Q: The target is a CUE domain-containing protein from Cellulomonas, possibly just one domain of it, and the binder is an antibody Fv.

Target: MPIEDEDKAIAEVVDRVTEKFPDVEPAVVRETVDAKLDGFDGAVVRDFVPVLVEHEAADELRGVEADDA

Starting design: VH: QVQLVQSGAEVKKPGASVKVSCKASGYTFTNYYMHWVRQAPGQGLEWMGRINISLNVIKYAPRLQDRVTMTRDTSTSTVYMELSSLRSEDTAVYYCARPAIPFNLSPAVWGQGTTVTVSS VL: DVVMTQSPLSLPVTLGQPASISCKSSQSLLHSNGDTDLNWFQQRPGQSPRRLIYKASNRDSGVPDRFSGSGSGTDFTLKISRVEAEDVGVYYCMQTLQDPHTFGQGTRLEIK

Modelled complex:
């Protein structure tokens, strides 16, 4: 996946996660997505990075929600 | 009950470093940001930075970023703030503060404060 | 940096009378999600700050209803409908929209 296409896909991840977690400040969503993306630095095959990032970001936010709800 | 308990008062000379601790209890430590805010005598509040405990992501105030380091120890539910190259202008009460809910940035629960005095 | 400017810096008030504190930001505090990231804190003499208001107008739990926040964009107001002796202290506005987060200079409320 070209870097430009991955950047667009990550921006779409941020949008989807923001919509899914409307009680979470968008800056927090962006910070979470960026942190999960950083965990894939150095990965050789990146075709699924946006999907994995979305899953990990959602799990992070869902886990915090469940613990304190 | 939610508590933030800070380390005791410090007296330092110019050029030294100080490390202030903030021990959290009564909640899931990793679910919340922690802020550091200081207040010089007779002065207003100055935001120093925040740490996302879960992600270990830190944002520093630009005025202090060259001298401040924030860390956390999840095994002891403790956040640390270290300020190096101390000057007399760093004399202040240092506070840790946590938001009311996990996904908010507005500080709501405050520690008792730690007085740091920098004098020759 | 977003500059937060409070007025007045000193506010003597007669017990039982209303008080109003202004906070002005150098940039809009309206977030793209519709929230306004403006907060108000009270600091009583010798105490840690206490949050009164978050997101411009939401009162924290345990804050008396004589406190109210209003405003949008760049102009914000904290009102106390009837000042009580326990309201003595310094009041700060704070924006949390952008890094670095910034406070106003503080408004010292005193009973005259």
């Amino acid at each position: 996946m070209p870097i430009e296409d991955e950047d667009k896909a990550i921006a779409e991840v941020v949008d989807r996660v923001t919509e899914k977690f409307p009680d979470v400040e968008p800056a927090v969503v962006r910070e979470t997505v960026d942190a999960k993306l950083d965990g894939f630095d150095g990965a050789v095959v990146r075709d699924f990075v946006p999907v994995l990032v979305e899953h990990e970001a959602a799990d992070e936010l869902r886990g915090v929600e469940a613990d304190d709800a | 009950q939610v508590q933030l308990v800070q380390s005791g008062a410090e007296v330092k000379k110019p050029g030294a470093s100080v490390k202030v601790s903030c021990k959290a209890s009564g909640y899931t430590f990793t679910n919340y940001y922690m802020h550091w805010v200081r207040q010089a005598p007779g002065q207003g509040l100055e935001w120093m930075g925040r740490i996302n405990i879960s992600l270990n992501v830190i944002k520093y105030a630009p005025r202090l970023q060259d001298r401040v380091t924030m860390t956390r120890d999840t095994s002891t539910s403790t956040v640390y703030m270290e300020l190096s190259s101390l000057r007399s202008e760093d004399t202040a009460v240092y506070y840790c503060a946590r938001p009311a809910i996990p996904f908010n940035l507005s500080p709501a629960v405050w520690g008792q404060g730690t007085t740091v005095t920098v004098s020759s | 940096d977003v500059v937060m400017t409070q007025s007045p810096l000193s506010l003597p008030v007669t017990l039982g009378q209303p008080a109003s504190i202004s906070c002005k930001s150098s940039q809009s505090l309206l977030h793209s999600n519709g929230d306004t990231d403006l907060n108000w804190f009270q600091q009583r003499p010798g105490q840690s700050p206490r949050r009164l208001i978050y997101k411009a107008s939401n009162r924290d739990s345990g804050v008396p209803d004589r406190f109210s926040g209003s405003g949008s964009g760049t102009d914000f107001t904290l009102k106390i409908s009837r000042v009580e002796a326990e309201d003595v202290g310094v009041y700060y506005c704070m924006q949390t929209l952008q890094d670095p987060h910034t406070f106003g200079q503080g408004t010292r409320l005193e009973i005259k």

Where do they meet?

A: At an acidic surface of helices and loops, where the target's Glu25, Glu31 and Glu60 lie among nonpolar residues such as Val28, Leu61 and Val64. Every structure and outcome here is computed, not measured. Antibody residues carry H: or L: for the heavy or light chain and are numbered sequentially along each; residues without a prefix belong to the target.

Q: What do H:T28S and H:N31V do together in CDR-H1?

A: The design ranks about level with the start, which remains the incumbent. H:Thr28 only grazes Asp67 and Asp68, while H:Asn31 rests against Val64. The variant has no reliable pose, so its contacts are unknown.

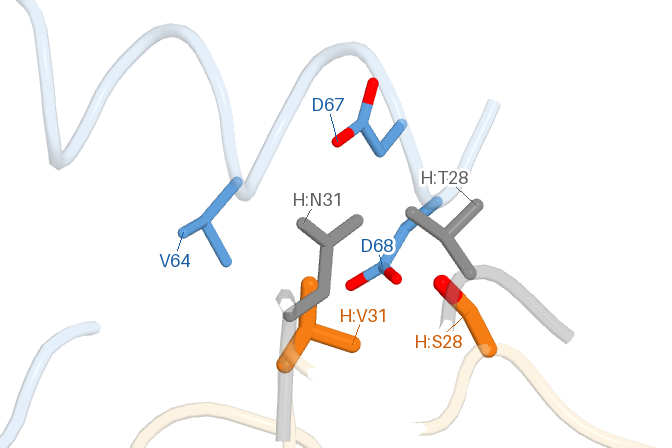
H:T28S and H:N31V near Val64, Asp67 and Asp68, with old side chains gray, new ones orange and target residues blue. Throughout, dashed lines are the polar contacts of just the one model drawn; a bond that most other predictions lack is treated as absent in the text.

Q: And H:N31M alone?

A: It ranks worse. A longer, nonpolar side chain replaces the small amide beside Val64, but methionine cannot be placed with confidence, leaving the cause open.

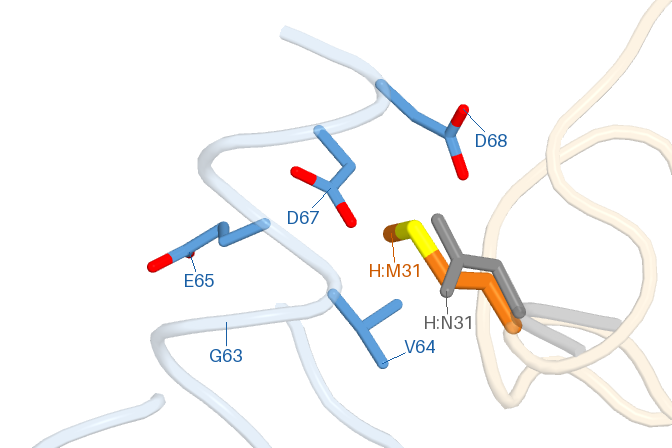
H:N31M laid onto the incumbent's pose, near Val64, Glu65 and Asp67.

Q: What about L:H31F with L:N33F, in CDR-L1?

A: The pair is predicted to weaken binding. Both original polar residues lie against Pro26. Aromatic rings often stack well on proline, but no dependable pose shows that here, and neither mutation can be blamed separately.

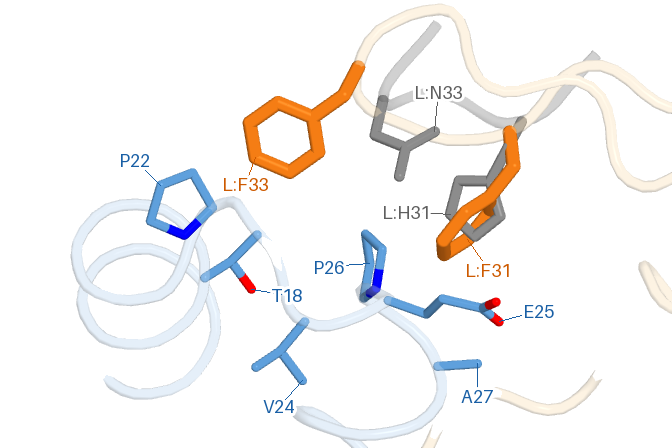
L:H31F and L:N33F laid onto the incumbent's pose, around Glu25, Pro26 and Ala27.

Q: How does H:L105K fare in CDR-H3?

A: This design is expected to be a weaker binder. H:Leu105 touches Glu25 and Val28, and its backbone hydrogen-bonds to Glu25. The lysine's placement is uncertain; perhaps nonpolar contact matters more here than a charge complementary to Glu25.

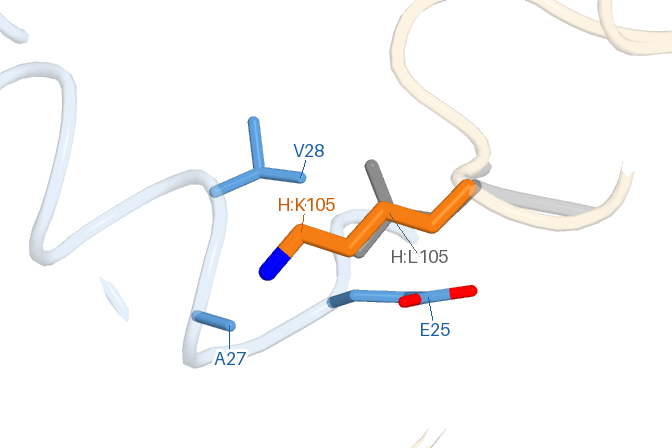
H:L105K laid onto the incumbent's pose, beside Glu25, Ala27 and Val28.

Q: Suppose H:Y32F in CDR-H1 is paired with H:P102A in CDR-H3?

A: The ranking hardly moves, and neither is kept. H:Tyr32 leans on Asp68, and H:Pro102 on Val64 and Asp68. Their replacements only brush the same residues, which suggests that this packing contributes little.

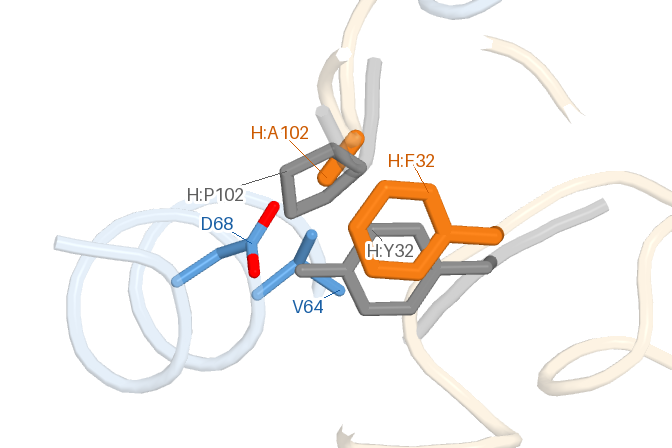
H:Y32F and H:P102A with Val64 and Asp68.

Q: What happens with H:N31F in CDR-H1?

A: It ranks worse, and no trustworthy pose shows what replaces the asparagine's contact with Val64. Since methionine also loses ground, while the design containing valine holds level, this position may disfavor large side chains.

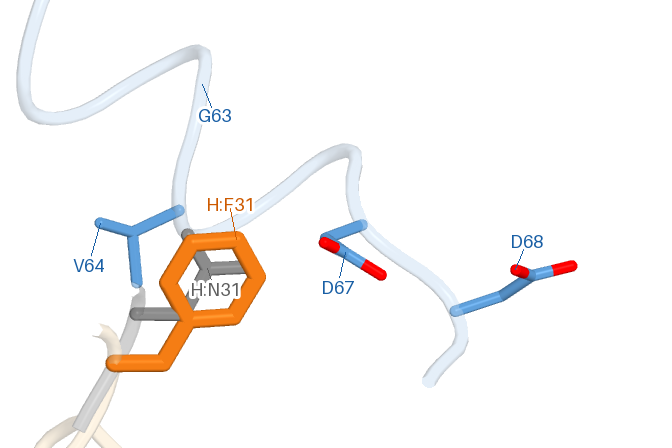
H:N31F near Gly63, Val64, Asp67 and Asp68.

Q: And H:F103H, in CDR-H3?

A: It ranks far better and becomes the incumbent. Phenylalanine sits against Val24, Leu61, Val64 and Glu65; histidine keeps the nonpolar partners and gives up Glu65. That alone does not explain so large a gain. A smaller ring with nitrogens able to hydrogen-bond may better suit a spot where nonpolar side chains meet exposed backbone.

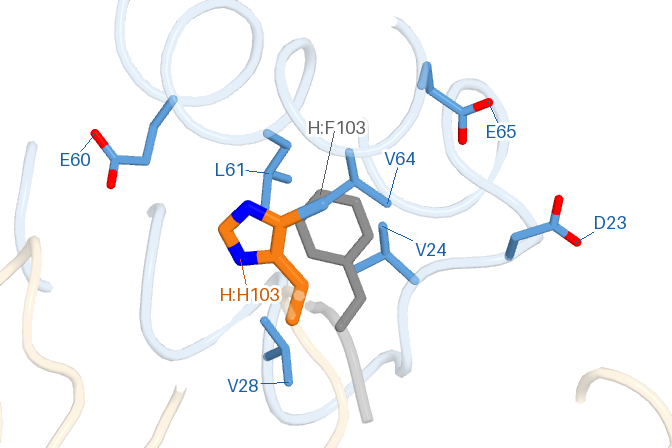
H:F103H among Val24, Leu61, Val64 and Glu65.

Q: On that background, what does H:L55H do in CDR-H2?

A: It is predicted to weaken binding greatly. Leucine lies across Thr32, Ala35 and Glu60. Histidine retains the latter two and hydrogen-bonds to Glu60, but loses Thr32, while H:Ser54 loses its own bond to Glu60. Elsewhere, L:Asn33 gains a bond to the Pro22 backbone, and L:Asp99 comes near the similarly charged Glu31. The new bonds apparently cannot make up for the disturbed fit.

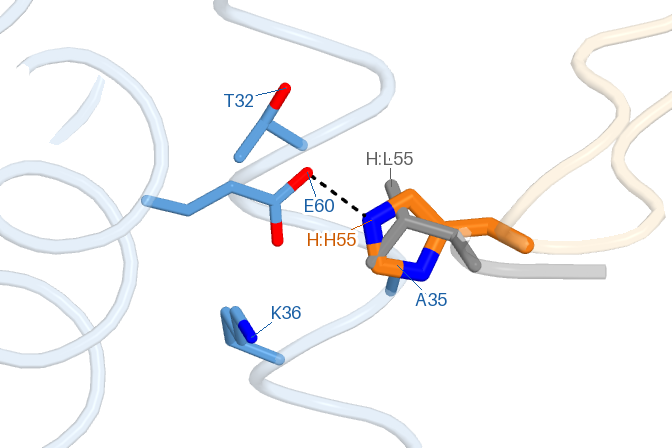
H:L55H with Thr32, Ala35, Lys36 and Glu60.

Q: How about H:S106T in CDR-H3?

A: It makes no clear difference, so serine stays. Neither side chain holds a steady contact with the target. H:His103 picks up Val28 and L:Asp37 is no longer close to Glu25, without evident benefit.

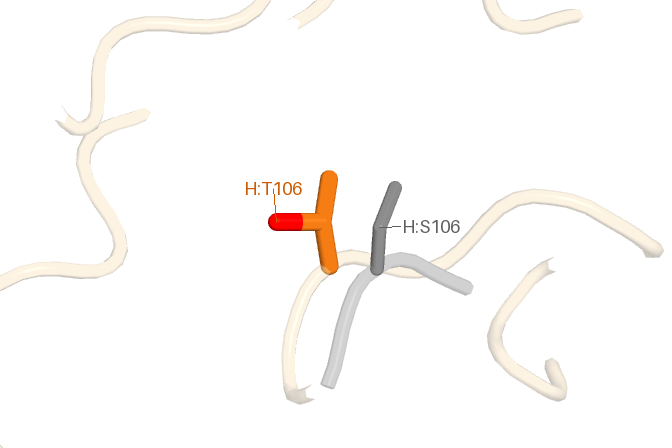
H:S106T, with no target residue near enough to be drawn.

Q: What comes of L:D37Y in CDR-L1?

A: The design is expected to be a stronger binder and takes over as the incumbent. Aspartate puts a negative charge near Glu25, whereas neutral tyrosine packs against it. A hydrogen bond also appears between the backbones of H:His103 and Glu25. Exchanging repulsion for direct contact plausibly accounts for the gain.

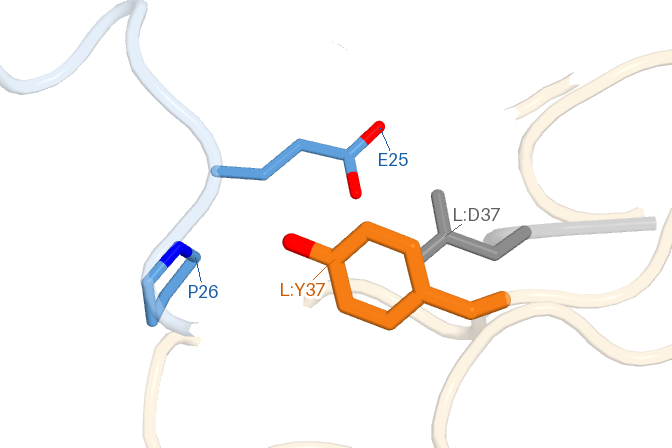
L:D37Y beside Glu25 and Pro26.

Q: And H:L55E, in CDR-H2?

A: That ranks far worse. There is no reliable pose, but the mutation puts an acid where leucine meets Thr32, Ala35 and Glu60, so repulsion from Glu60 is possible. Together with the histidine result, it suggests that this position needs leucine's nonpolar shape.

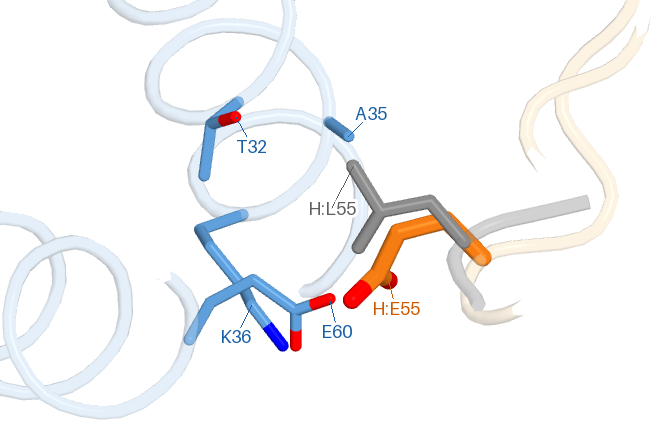
H:L55E laid onto the incumbent's pose, near Thr32, Ala35, Lys36 and Glu60.

Q: Where does H:S106I in CDR-H3 land?

A: About level with the incumbent, which stays. Isoleucine, like serine in this background, only skims Glu25. H:Arg98 gains a salt bridge to Asp68, while H:Leu55 loses Ala35 and H:Leu105 loses its packing against Glu25. As with threonine, the side chain seems too peripheral to matter much.

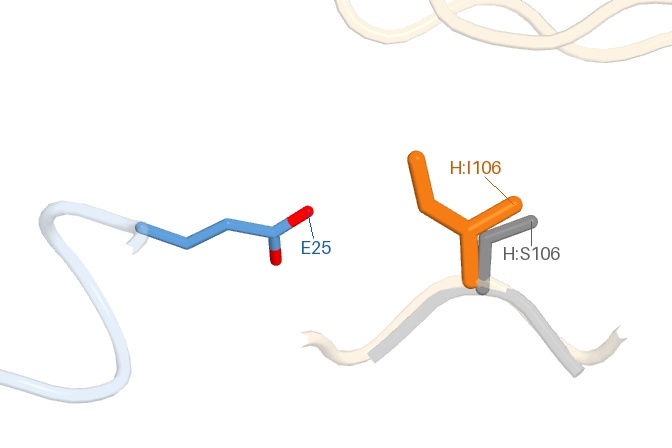
H:S106I near Glu25.

Q: What does H:S54W do in CDR-H2?

A: Weaker binding is predicted. Serine's hydrogen bond to Glu60 gives way to tryptophan packing against Glu60 and Val64. H:Pro102 gains contact with Asp68, but H:His103 loses a hydrogen bond to the Leu61 backbone. The added surface seems a poor trade for those polar interactions.

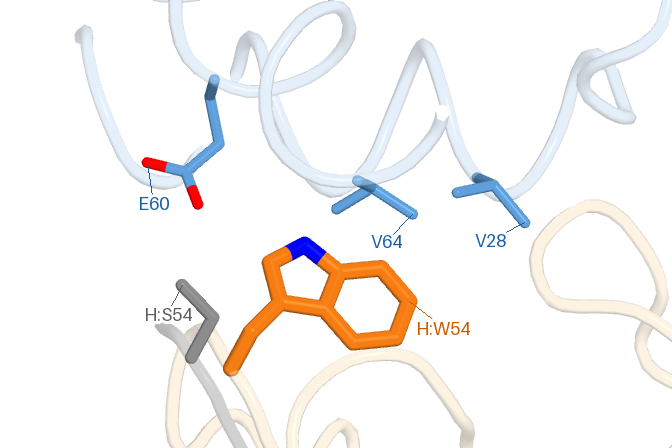
H:S54W with Val28, Glu60 and Val64.

Q: What about H:R50H together with H:V57Y, in the same loop?

A: The design ranks better, and both mutations enter the incumbent. Arginine's salt bridge to Glu31 becomes a histidine hydrogen bond. Where valine meets only Glu31, tyrosine extends along the helix to Asp34 and Ala35 as well. H:Asn31 and H:His103 gain hydrogen bonds to the backbones of Glu65 and Val64, respectively, although H:Leu105 loses packing against Glu25 and L:Asp99 approaches Glu31. Broader helix coverage may help, but neither mutation can be credited alone.

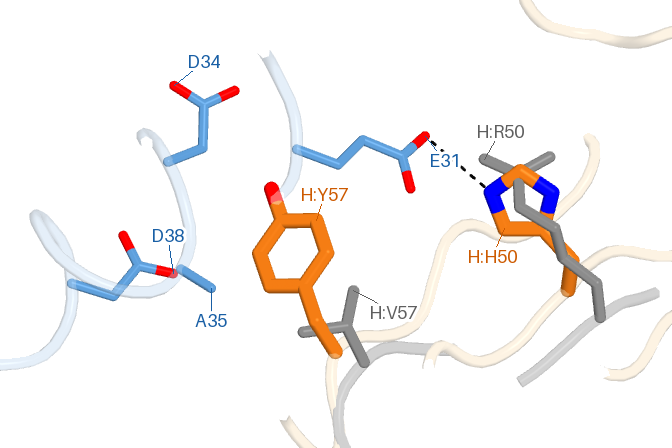
H:R50H and H:V57Y with Glu31, Asp34, Ala35 and Asp38.

Q: And H:H50R together with H:Y57I?

A: This is expected to be a far weaker binder. The salt bridge to Glu31 returns, but isoleucine reaches only Glu31, leaving Asp34 and Ala35. H:Leu55 also loses Ala35, and H:His103 its bond to the Val64 backbone. In exchange, H:Asn52 bonds to Glu31, H:Leu105 regains its Glu25 packing and L:Asp99 is no longer near Glu31. Better charge pairing apparently fails to offset the lost contacts, though the two mutations again cannot be separated.

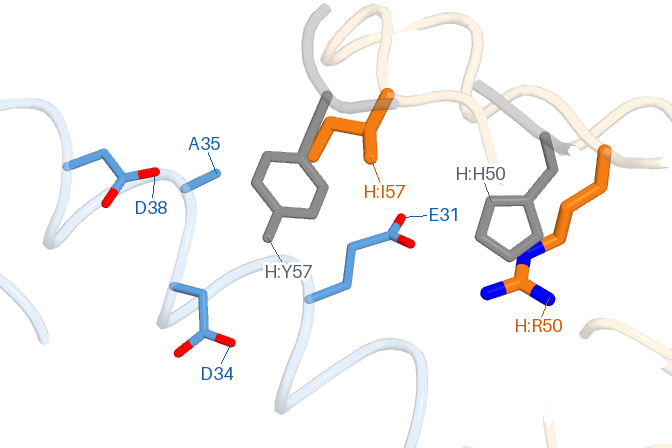
H:H50R and H:Y57I with Glu31, Asp34, Ala35 and Asp38.

Q: How does H:Y57F compare on its own?

A: It ranks about the same, so tyrosine remains. Phenylalanine covers Glu31, Asp34 and Ala35 just as tyrosine does, implying that the ring supplies the contact and the hydroxyl is dispensable.

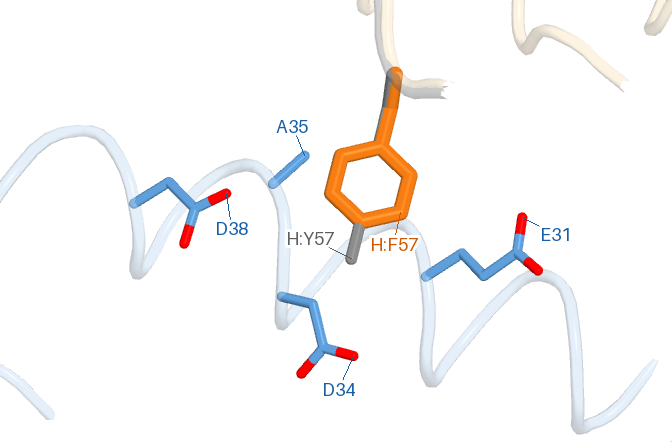
H:Y57F with Glu31, Asp34, Ala35 and Asp38.

Q: Which design ranks best overall?

A: The one carrying H:R50H, H:V57Y, H:F103H and L:D37Y. It ranks far better than the start, and its interface is predicted with confidence.

Final design: VH: QVQLVQSGAEVKKPGASVKVSCKASGYTFTNYYMHWVRQAPGQGLEWMGHINISLNYIKYAPRLQDRVTMTRDTSTSTVYMELSSLRSEDTAVYYCARPAIPHNLSPAVWGQGTTVTVSS VL: DVVMTQSPLSLPVTLGQPASISCKSSQSLLHSNGDTYLNWFQQRPGQSPRRLIYKASNRDSGVPDRFSGSGSGTDFTLKISRVEAEDVGVYYCMQTLQDPHTFGQGTRLEIK

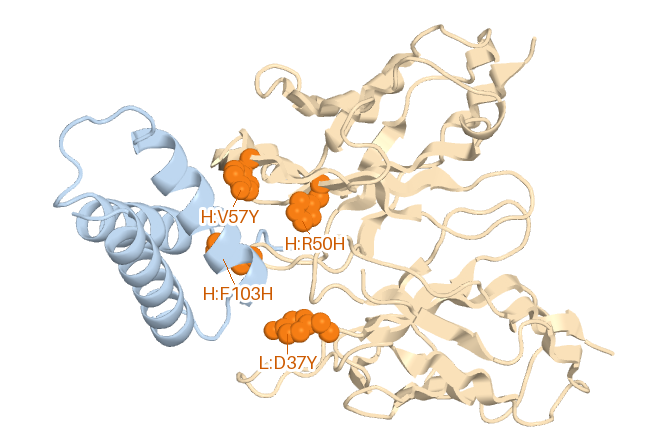
The whole final complex, with the target pale blue, the binder pale orange and side chains that differ from the start as orange spheres.

Q: What does this target want from a binder?

A: The predictions most clearly favor H:His103, a compact polar ring that in the final model nestles against Val24, Leu61 and Val64 while hydrogen-bonding to the target's backbone. Around Glu25 they favor neutral residues: L:Tyr37 packs against it, and H:Leu105 bonds to it through the backbone while covering Val28.

In CDR-H2 they favor small, polar H:Ser54 at Glu60 and nonpolar H:Leu55 across Thr32 and Ala35. They also favor H:His50 at Glu31 in combination with an aromatic ring, either H:Tyr57 or H:Phe57, along the helix. H:Ser106 tolerates the substitutions tried but gains nothing from them.

Above all, the predictions argue against a polar or acidic replacement for H:Leu55. They also disfavor bulky substitutes for H:Asn31 or H:Ser54, lysine for H:Leu105, paired phenylalanines by Pro26, and the H:Arg50 and H:Ile57 combination. Acidic as this surface is, close fit and well-placed hydrogen bonds appear to count for more than added positive charge.